# Substitutions in a minibinder directed at DNA polymerase IV

The target is DNA polymerase IV from the Parcubacteria group, and the sequence used may represent a single domain. Its site is a largely helical surface with exposed phenylalanines and methionines, bordered by a charged loop.

Target sequence: MIMRIIAHLDMDAFFAAIEERDNPQFKGLPIVVGADPKGGRGRGIVSTANYKAREYGIRSALPISKAWLFSEEAARKGKPRAAFLPVDFDKYSRVSEEIMAIIHGYSSVVEEASIDEAYLDLSLAGSYERAKEVCEKIKKEIKEKERITASIGIGPNKLIAKIASDSQKPDGLTIIGSDDETTCRELVERFLEPLSIRKIPGIGPKTEARFHALEIKTVKDLKKFSRKQLEEMLGKWGIELYEKVRGRDESPLQEVWIPKSIGEQETFEKDTLNADFIFSRLKVICQNVFRRFSESGFQSFRTVTLTVRFADFQTFTRSQTLSAPTNTAQIFQFEAMKLIMPFLDRRQNPRNKPFRLLGVRVEKLE

Starting binder sequence: MVDDDDDDDLDERDLRYFKIFIKYFLKDFGELLESGNSEELRILLISFIKFVKEYLEWLRRRRRRRR

Computed backbone of the complex, before any changes:
């Protein structure tokens, strides 16, 4: 009862895996799903790259123009060019729903953490060996029904399960835990201590650089700091880090994931001041956000948030919280229009800078 | 001397953007008219009137700041 058995499932290179499945002509090739590269002049980013594309240095969030350049460099060396495919979010959502349905068949306590990740409480399996068997069945069923692979980590909490699932990709199954409490603690310690500090969720490049400057590179190195020292460096999050480096995480699974916002954004193919175009694209973005809101099961939203990025990459975010919640598309669209107007006129755009990106989201969902 | 200097007191850029804003508002308002929901129409119209009032006041304040 006190000792949990938690699994984390992560679908391997999810968008790219679906496209590889659905496009036999690209099977075995490097695949990049994201914005159109446009011969190296594309303006968006990589969403997902399969493992062959990652060998070229292509990864999520990389500028699509840079991904195209890396692909061309590989071609000059005699390697295959990457296939660049657009994002088909509706298709990926449907595949995700099918996979989540499979997962829910194996545990009554599931947290759908994102479109391609889930946590499962497998404590009722009664042992790590039985939890392993459940995870093997889940991986097999996903592969049979959807023809993609997933990597699973099993551990005594969400933290360890998550790190474990990341340790063997693709198509991995990693178990860091034991039915014996003392052995479990020893396995967790041995697993964590040699790891780079970047493997701990919440440590980003800036935090890593701070620690590297102090000659702190591994989880074992981080354990040298007291709770007080980490709190002084990082505030309340430093206290959490103290627990994480020791493999402790008491967080529960959230069976009902409630999104904090629903939003979309678009980088324009060409920077523009054409107001008719800008308003027409704003309307389309709002329509897409509203469709997802309508499909979400929420009854209303209360806050509308706009993002504008100008040609010089200056980025602004503005929000309006309504006096009452709404579920009316035209009220939503009008609120977004009110928010964008100062960026078209001299209030917030005195230098008449062209627009590069628009984003809209709804918040305070109920 | 009768004229004002110069220029209309309304920036042609600002006026052009406001005209297009109205165009898109009227599209949304027209769609909502067809739905028949009078409370939503009332909310949208009041919000529009308030926005226009605030926008016009902003333009007036800008005019007053010219020398």
């Amino acid at each position: 009862m006190i000792m949990r058995i938690i699994a984390h499932l992560d679908m391997d290179a999810f968008f790219a895996a679906i496209e590889e499945r659905d496009n036999p002509q690209f099977k075995g090739l490097p695949i990049v799903v994201g914005a159109d590269p446009k011969g190296g002049r594309g303006r968006g980013i990589v969403s997902t790259a399969n493992y062959k594309a990652r060998e070229y240095g292509i990864r999520s969030a990389l500028p699509i123009s840079k991904a195209w350049l890396f692909s061309e460099e590989a071609a000059r060396k005699g390697k295959p060019r990457a296939a660049f495919l657009p994002v088909d979010f509706d298709k990926y959502s449907r595949v995700s729903e099918e996979i989540m349905a499979i997962i829910h068949g194996y545990s009554s306590v599931v947290e759908e953490a994102s479109i391609d990740e889930a946590y499962l409480d497998l404590s009722l399996a009664g042992s790590y060996e039985r939890a392993k068997e459940v995870c093997e069945k889940i991986k097999k069923e996903i592969k049979e029904k959807e023809r993609i692979t997933a990597s699973i980590g099993i551990g005594p909490n969400k933290l360890i399960a998550k790190i474990a699932s990341d340790s063997q990709k693709p198509d991995g199954l990693t178990i860091i835990g034991s039915d014996d409490e003392t052995t479990c603690r020893e396995l967790v310690e041995r697993f964590l201590e040699p790891l780079s500090i970047r493997k701990i969720p919440g440590i980003g490049p800036k935090t890593e650089a701070r620690f590297h400057a102090l000659e702190i590179k591994t989880v074992k190195d981080l354990k040298k700091f007291s709770r007080k020292q980490l709190e002084e460096m990082l505030g309340k999050w430093g206290i959490e880090l103290y627990e994480k480096v020791r493999g402790r995480d008491e967080s529960p699974l959230q069976e009902v994931w409630i999104p904090k916002s629903i939003g979309e954004q678009e980088t324009f193919e060409k920077d523009t001041l054409n107001a008719d175009f800008i308003f027409s694209r704003l309307k389309v973005i709002c329509q897409n956000v509203f469709r997802r809101f309508s499909e979400s099961g929420f009854q209303s939203f209360r806050t509308v948030t706009l993002t504008v990025r100008f040609a010089d990459f200056q980025t602004f975010t503005r929000s309006q919280t309504l006096s009452a919640p709404t579920n009316t598309a035209q009220i939503f669209q009008f609120e977004a229009m009110k928010l964008i107007m100062p960026f078209l006129d001299r209030r917030q755009n005195p230098r008449n800078k062209p627009f590069r990106l628009l984003g809209v989201r709804v918040e305070k969902l109920e | 001397m009768v004229d004002d200097d110069d220029d209309d007191d309304l920036d042609e850029r600002d006026l052009r953007y406001f005209k297009i804003f109205i165009k898109y508002f009227l599209k949304d308002f027209g769609e909502l008219l067809e739905s028949g929901n009078s409370e939503e129409l009332r909310i949208l119209l009041i919000s529009f009137i308030k926005f226009v009032k605030e926008y016009l006041e902003w333009l007036r304040r800008r005019r007053r700041r010219r020398r």

The binder has 67 residues, so every higher residue number below belongs to the target. Its two interface helices cover target F279, F334, M337 and M341, while residues toward both ends of its chain meet the loop carrying D345, R346 and R347. All structures and binding effects described here are computed, not measured. Each variant is built from and compared with the incumbent, the best design so far.

## F51Q and W58D

With F51Q and W58D, both in helix 2, predicted binding is far weaker. F51 lies against K338 and M341, whereas glutamine keeps only K338. W58 rests on D345 and R347, whereas aspartate scarcely reaches R347. Lost aromatic packing probably contributes, though neither substitution is tested alone.

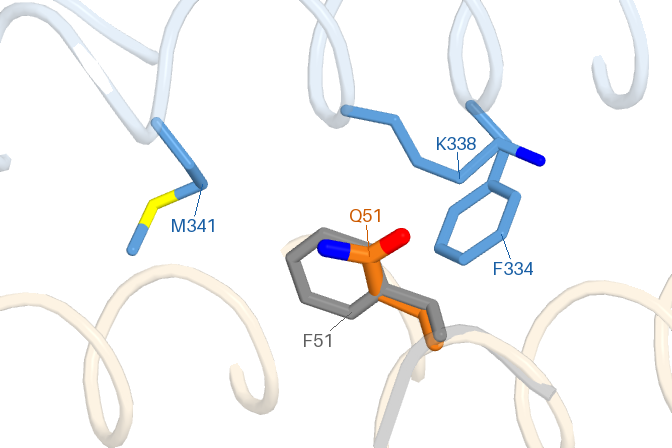
F51Q beside target F334, K338 and M341, with the old side chain gray, the new one orange and target residues blue. In every panel, a dashed line is a polar contact in that particular model; the text goes by what most predictions agree on, which may be fewer bonds.

## Y17I and Y55N

Combining Y17I and Y55N leaves predicted binding about the same. In helix 1, isoleucine retains the tyrosine's contacts with A275 and L344 and trades D345 for M341. In helix 2, asparagine replaces packing against M341 and R347 with a hydrogen bond to R347. Neither tyrosine appears essential, but the starting design remains the incumbent.

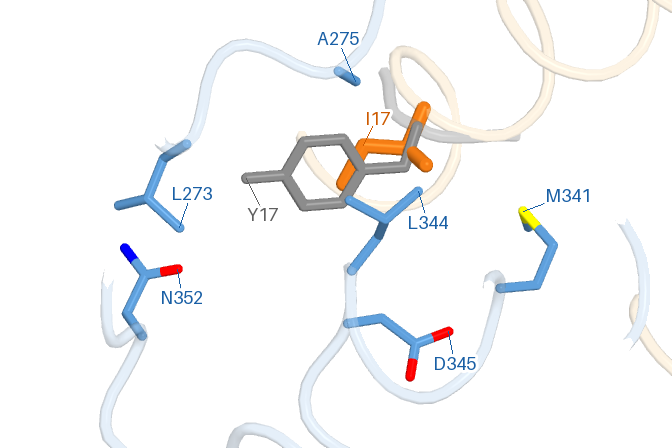
Y17I near target A275, M341, L344 and D345.

## F21E and F25V

The helix 1 variant F21E with F25V is predicted to bind far more weakly. In the incumbent, F21 sits among F279, F334, M337, K338 and M341, and F25 also meets F334. The variant cannot be placed reliably, so its contacts are unknown. Burying a carboxylate in this nonpolar patch would plausibly be costly.

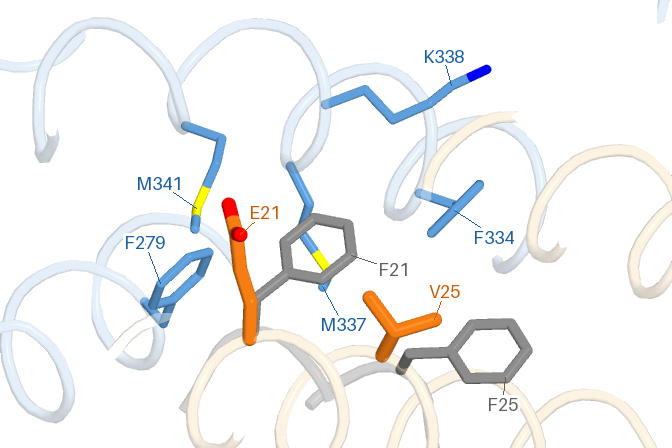
F21E and F25V superimposed on the incumbent's pose, with target F279, F334, M337 and M341.

## Y17A and K23R

Together, Y17A and K23R in helix 1 are expected to help. Alanine keeps the L344 contact but gives up A275 and D345, while arginine preserves the lysine's salt bridge to D276. Binder D14 now packs against D345 without their negative charges lying close. Relief of that repulsion may explain the gain, which cannot be assigned to either substitution. Both are carried forward.

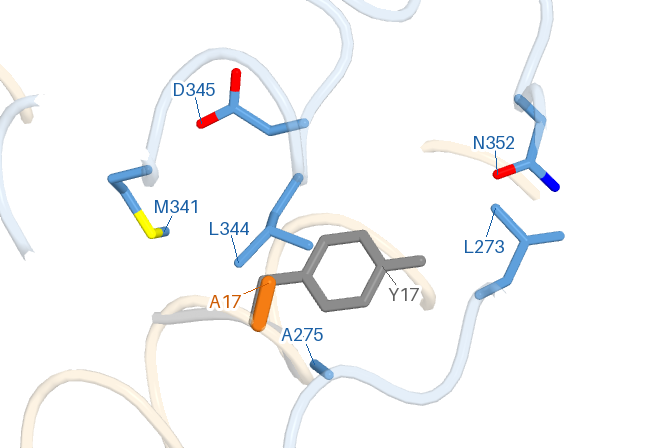
Y17A alongside target A275, L344 and D345.

## F21Y and I43H

Pairing F21Y with I43H is expected to hurt greatly. Tyrosine loses the F279 contact, and the salt bridge from binder R23 to D276 disappears. In helix 2, histidine keeps the isoleucine's contact with I331, reaches L322 and hydrogen-bonds to E335. Despite these additions, polar groups may be poorly accommodated at one or both positions.

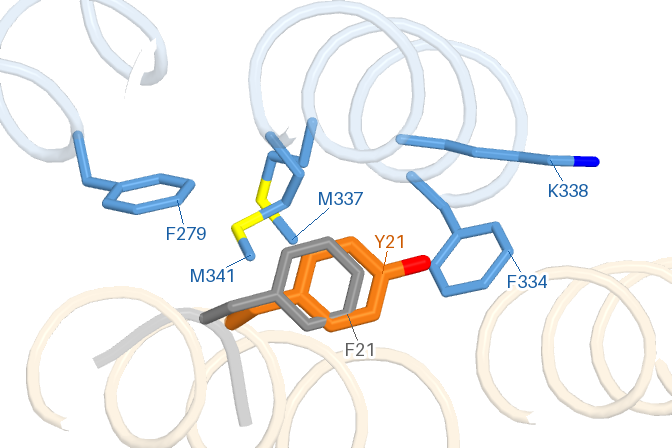
F21Y among target F279, F334, M337 and M341.

## L10E and W58Y

L10E with W58Y makes little difference to predicted binding. In the binder's N-terminal loop, glutamate adds a salt bridge to the leucine's existing contact with R346. Tyrosine loses the tryptophan's R346 contact but still covers D345 and R347, suggesting that a smaller ring suffices. Neither substitution is retained.

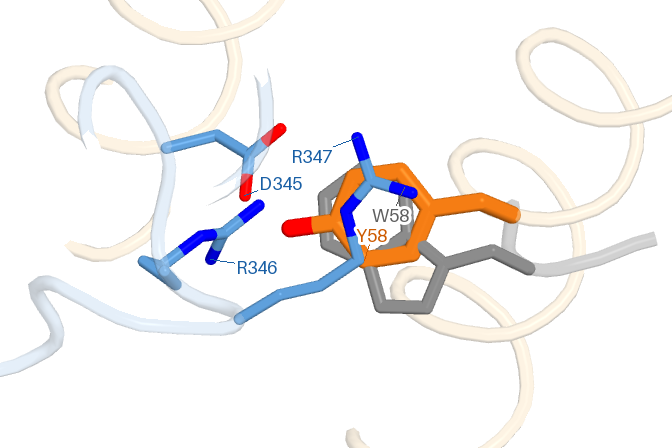
W58Y beside target D345, R346 and R347.

## I43M and W58Q

Predicted binding is weaker with I43M and W58Q. Methionine loses I331 and finds no stable partner. Glutamine hydrogen-bonds to R347 but no longer covers D345 and R346, and binder D11 and D14 lose their salt bridges to R346. As with W58D, removing the ring may loosen the hold on this loop, although I43M could also be responsible.

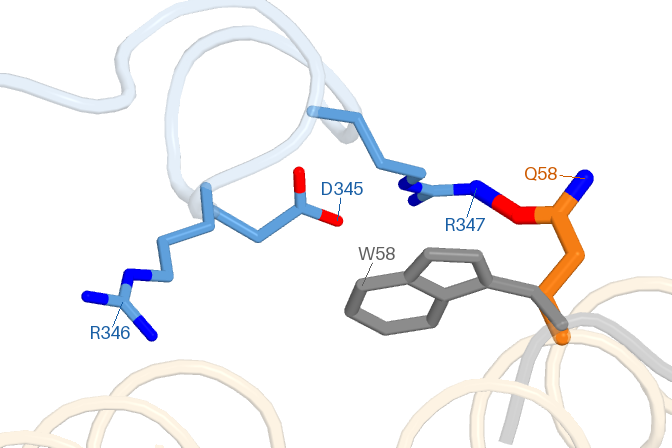
W58Q with target D345, R346 and R347.

## R13F and R23Y

Introducing R13F and R23Y into helix 1 is expected to hurt. R13 touches D345 and hydrogen-bonds to N352 and the N349 backbone, whereas phenylalanine only leans on R346. Tyrosine at 23 forfeits the D276 salt bridge with no lasting replacement. The rings seem not to repay the polar interactions they remove.

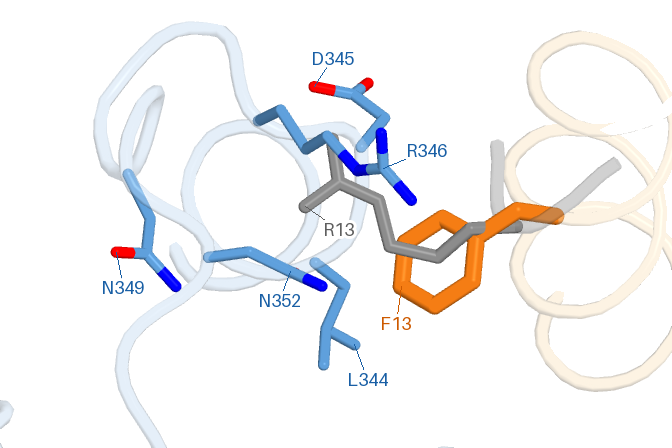
R13F near target D345, R346, N349 and N352.

## F21L and R62F

The variant carrying F21L and R62F is predicted to bind about as tightly as the incumbent. Leucine loses K338 but retains F279, F334, M337 and M341, so hydrophobicity may matter more here than aromaticity. Late in helix 2, phenylalanine keeps the R346 contact without the arginine's like charge. The incumbent stays.

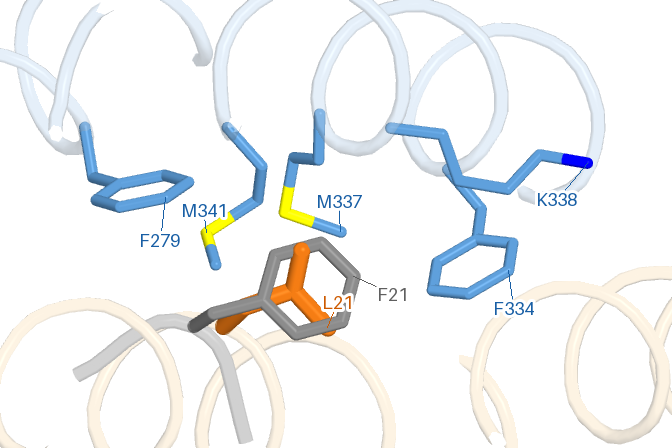
F21L among target F279, F334, M337, K338 and M341.

## R13E and D28L

With R13E and D28L, both in helix 1, the binder is predicted to bind more tightly. Glutamate gives up D345 and N349 but keeps a hydrogen bond to N352 and forms a salt bridge with R346. Leucine surrenders the aspartate's K283 salt bridge and Q333 hydrogen bond, and lies against Q330, Q333 and F334. Better charge pairing, wider nonpolar coverage or both may account for the gain. This variant becomes the incumbent.

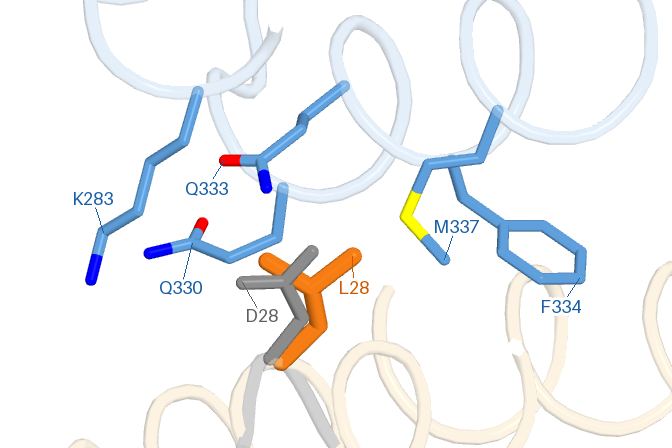
D28L beside target K283, Q330, Q333 and F334.

## L10E and W58Y revisited

On the new incumbent, L10E and W58Y again leave predicted binding essentially unchanged. L10 has no persistent contact here, and glutamate gains a salt bridge to R346, but binder D11 loses its own, perhaps cancelling the benefit. Tyrosine preserves packing against D345 and R347 and hydrogen-bonds to the R346 backbone. The pair is not adopted.

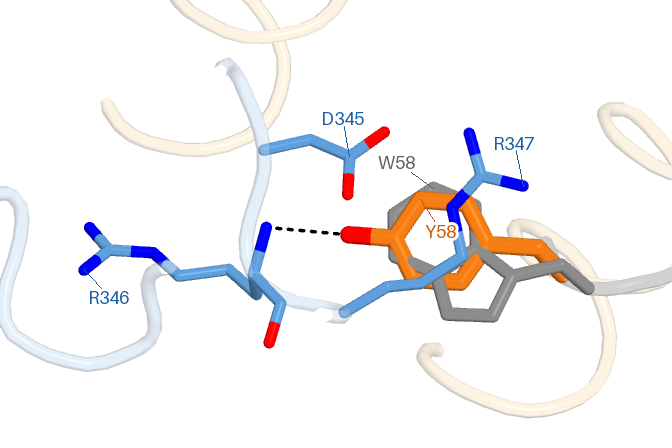
W58Y against the target loop residues D345, R346 and R347.

## D14E and R62E

D14E together with R62E is expected neither to help nor to hurt. In helix 1, E14 keeps the aspartate's contacts with D345 and R346 and adds a hydrogen bond to the R346 backbone. R62 only grazes D345, whereas E62 pairs with R346. Binder D11 again loses its salt bridge, suggesting that the acids compete for one arginine. Neither change is kept.

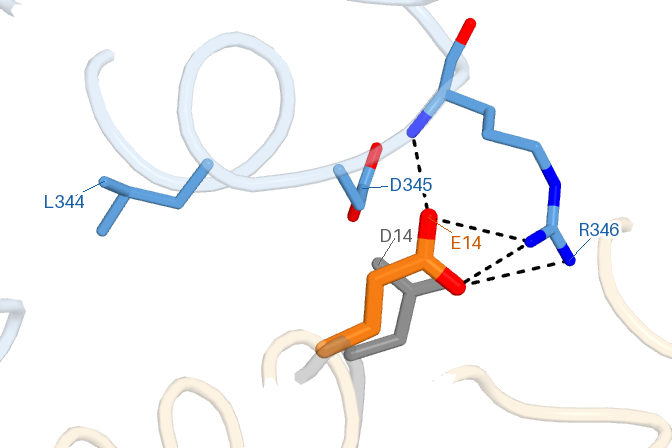
D14E near target L344, D345 and R346.

## E13Q and E31D

Predicted binding holds steady with E13Q and E31D. Glutamine loses the R346 salt bridge but keeps the N352 hydrogen bond, so a charge at 13 appears dispensable. Late in helix 1, the shorter aspartate still touches Q330 but no longer hydrogen-bonds to it. The incumbent is unchanged.

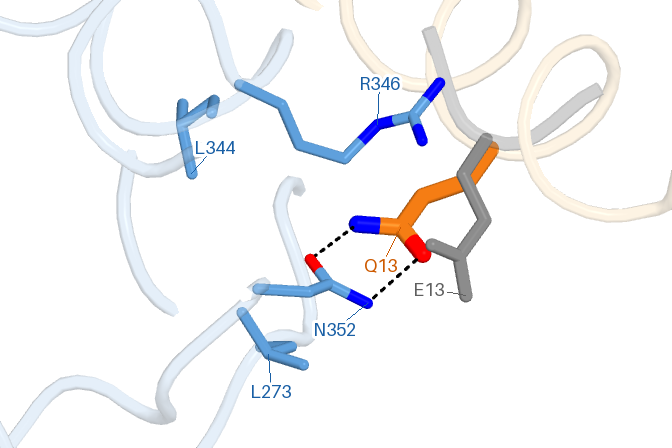
E13Q alongside target R346 and N352.

## S47P and F48Y

S47P and F48Y, neighbours in helix 2, make predicted binding weaker. Serine touches F334 and hydrogen-bonds to K338, while proline hardly reaches either. Tyrosine preserves the phenylalanine's F334 contact. Proline, which disrupts helical backbone hydrogen bonding, is the likelier cause, although its effect is not isolated.

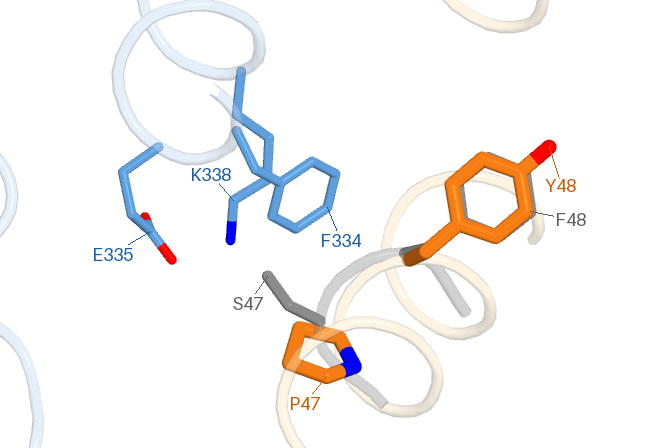
S47P and F48Y beside target F334, E335 and K338.

## F21L and E31T

No appreciable change in binding is predicted for F21L with E31T. Leucine again keeps the phenylalanine's nonpolar partners and loses K338. Threonine drops the glutamate's hydrogen bond and only brushes Q330, which, like E31D, suggests that this bond contributes little. The variant is not carried forward.

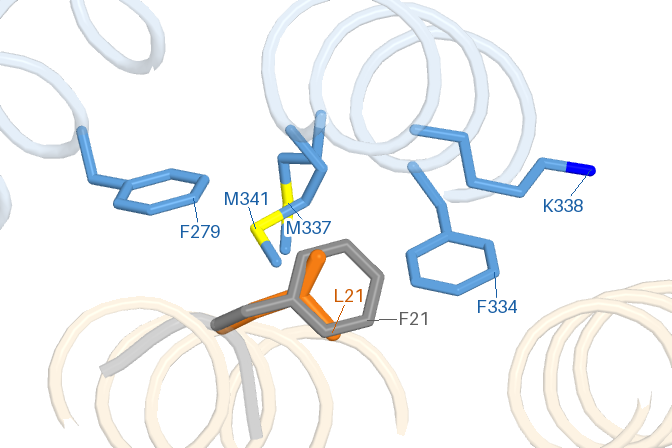
F21L with target F279, F334, M337, K338 and M341.

## The resulting design and the target's preferences

The best design overall carries Y17A, K23R, R13E and D28L, and is predicted to bind more tightly than the starting design.

Final sequence: MVDDDDDDDLDEEDLRAFKIFIRYFLKLFGELLESGNSEELRILLISFIKFVKEYLEWLRRRRRRRR

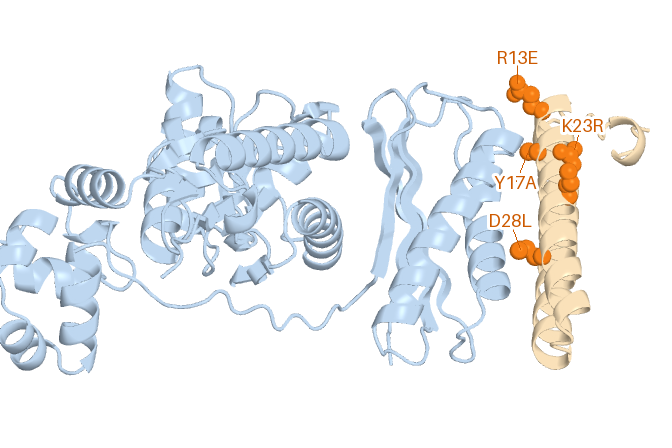
The final complex, with the target pale blue, the binder pale orange and side chains that differ from the start as orange spheres.

The predictions favor a hydrophobic face over target F279, F334, M337 and M341. Binder position 21 is central and accepts phenylalanine or leucine, supported by I20, Y24, F25, L28, L44, F48 and F51, with I43 against I331. At the charged loop, they favor tryptophan or tyrosine at 58, a side chain at 13 that hydrogen-bonds to N352, and acidic residues such as D11 and D14 near R346, where further acids bring no evident gain. Alanine suffices at 17, and position 31 is tolerant.

Because substitutions come in pairs, the warnings are inferences. The predictions argue against polar groups at 21 or 51, replacing I43 with histidine or methionine, removing the ring at 58, placing aromatics at both 13 and 23, and putting proline within helix 2.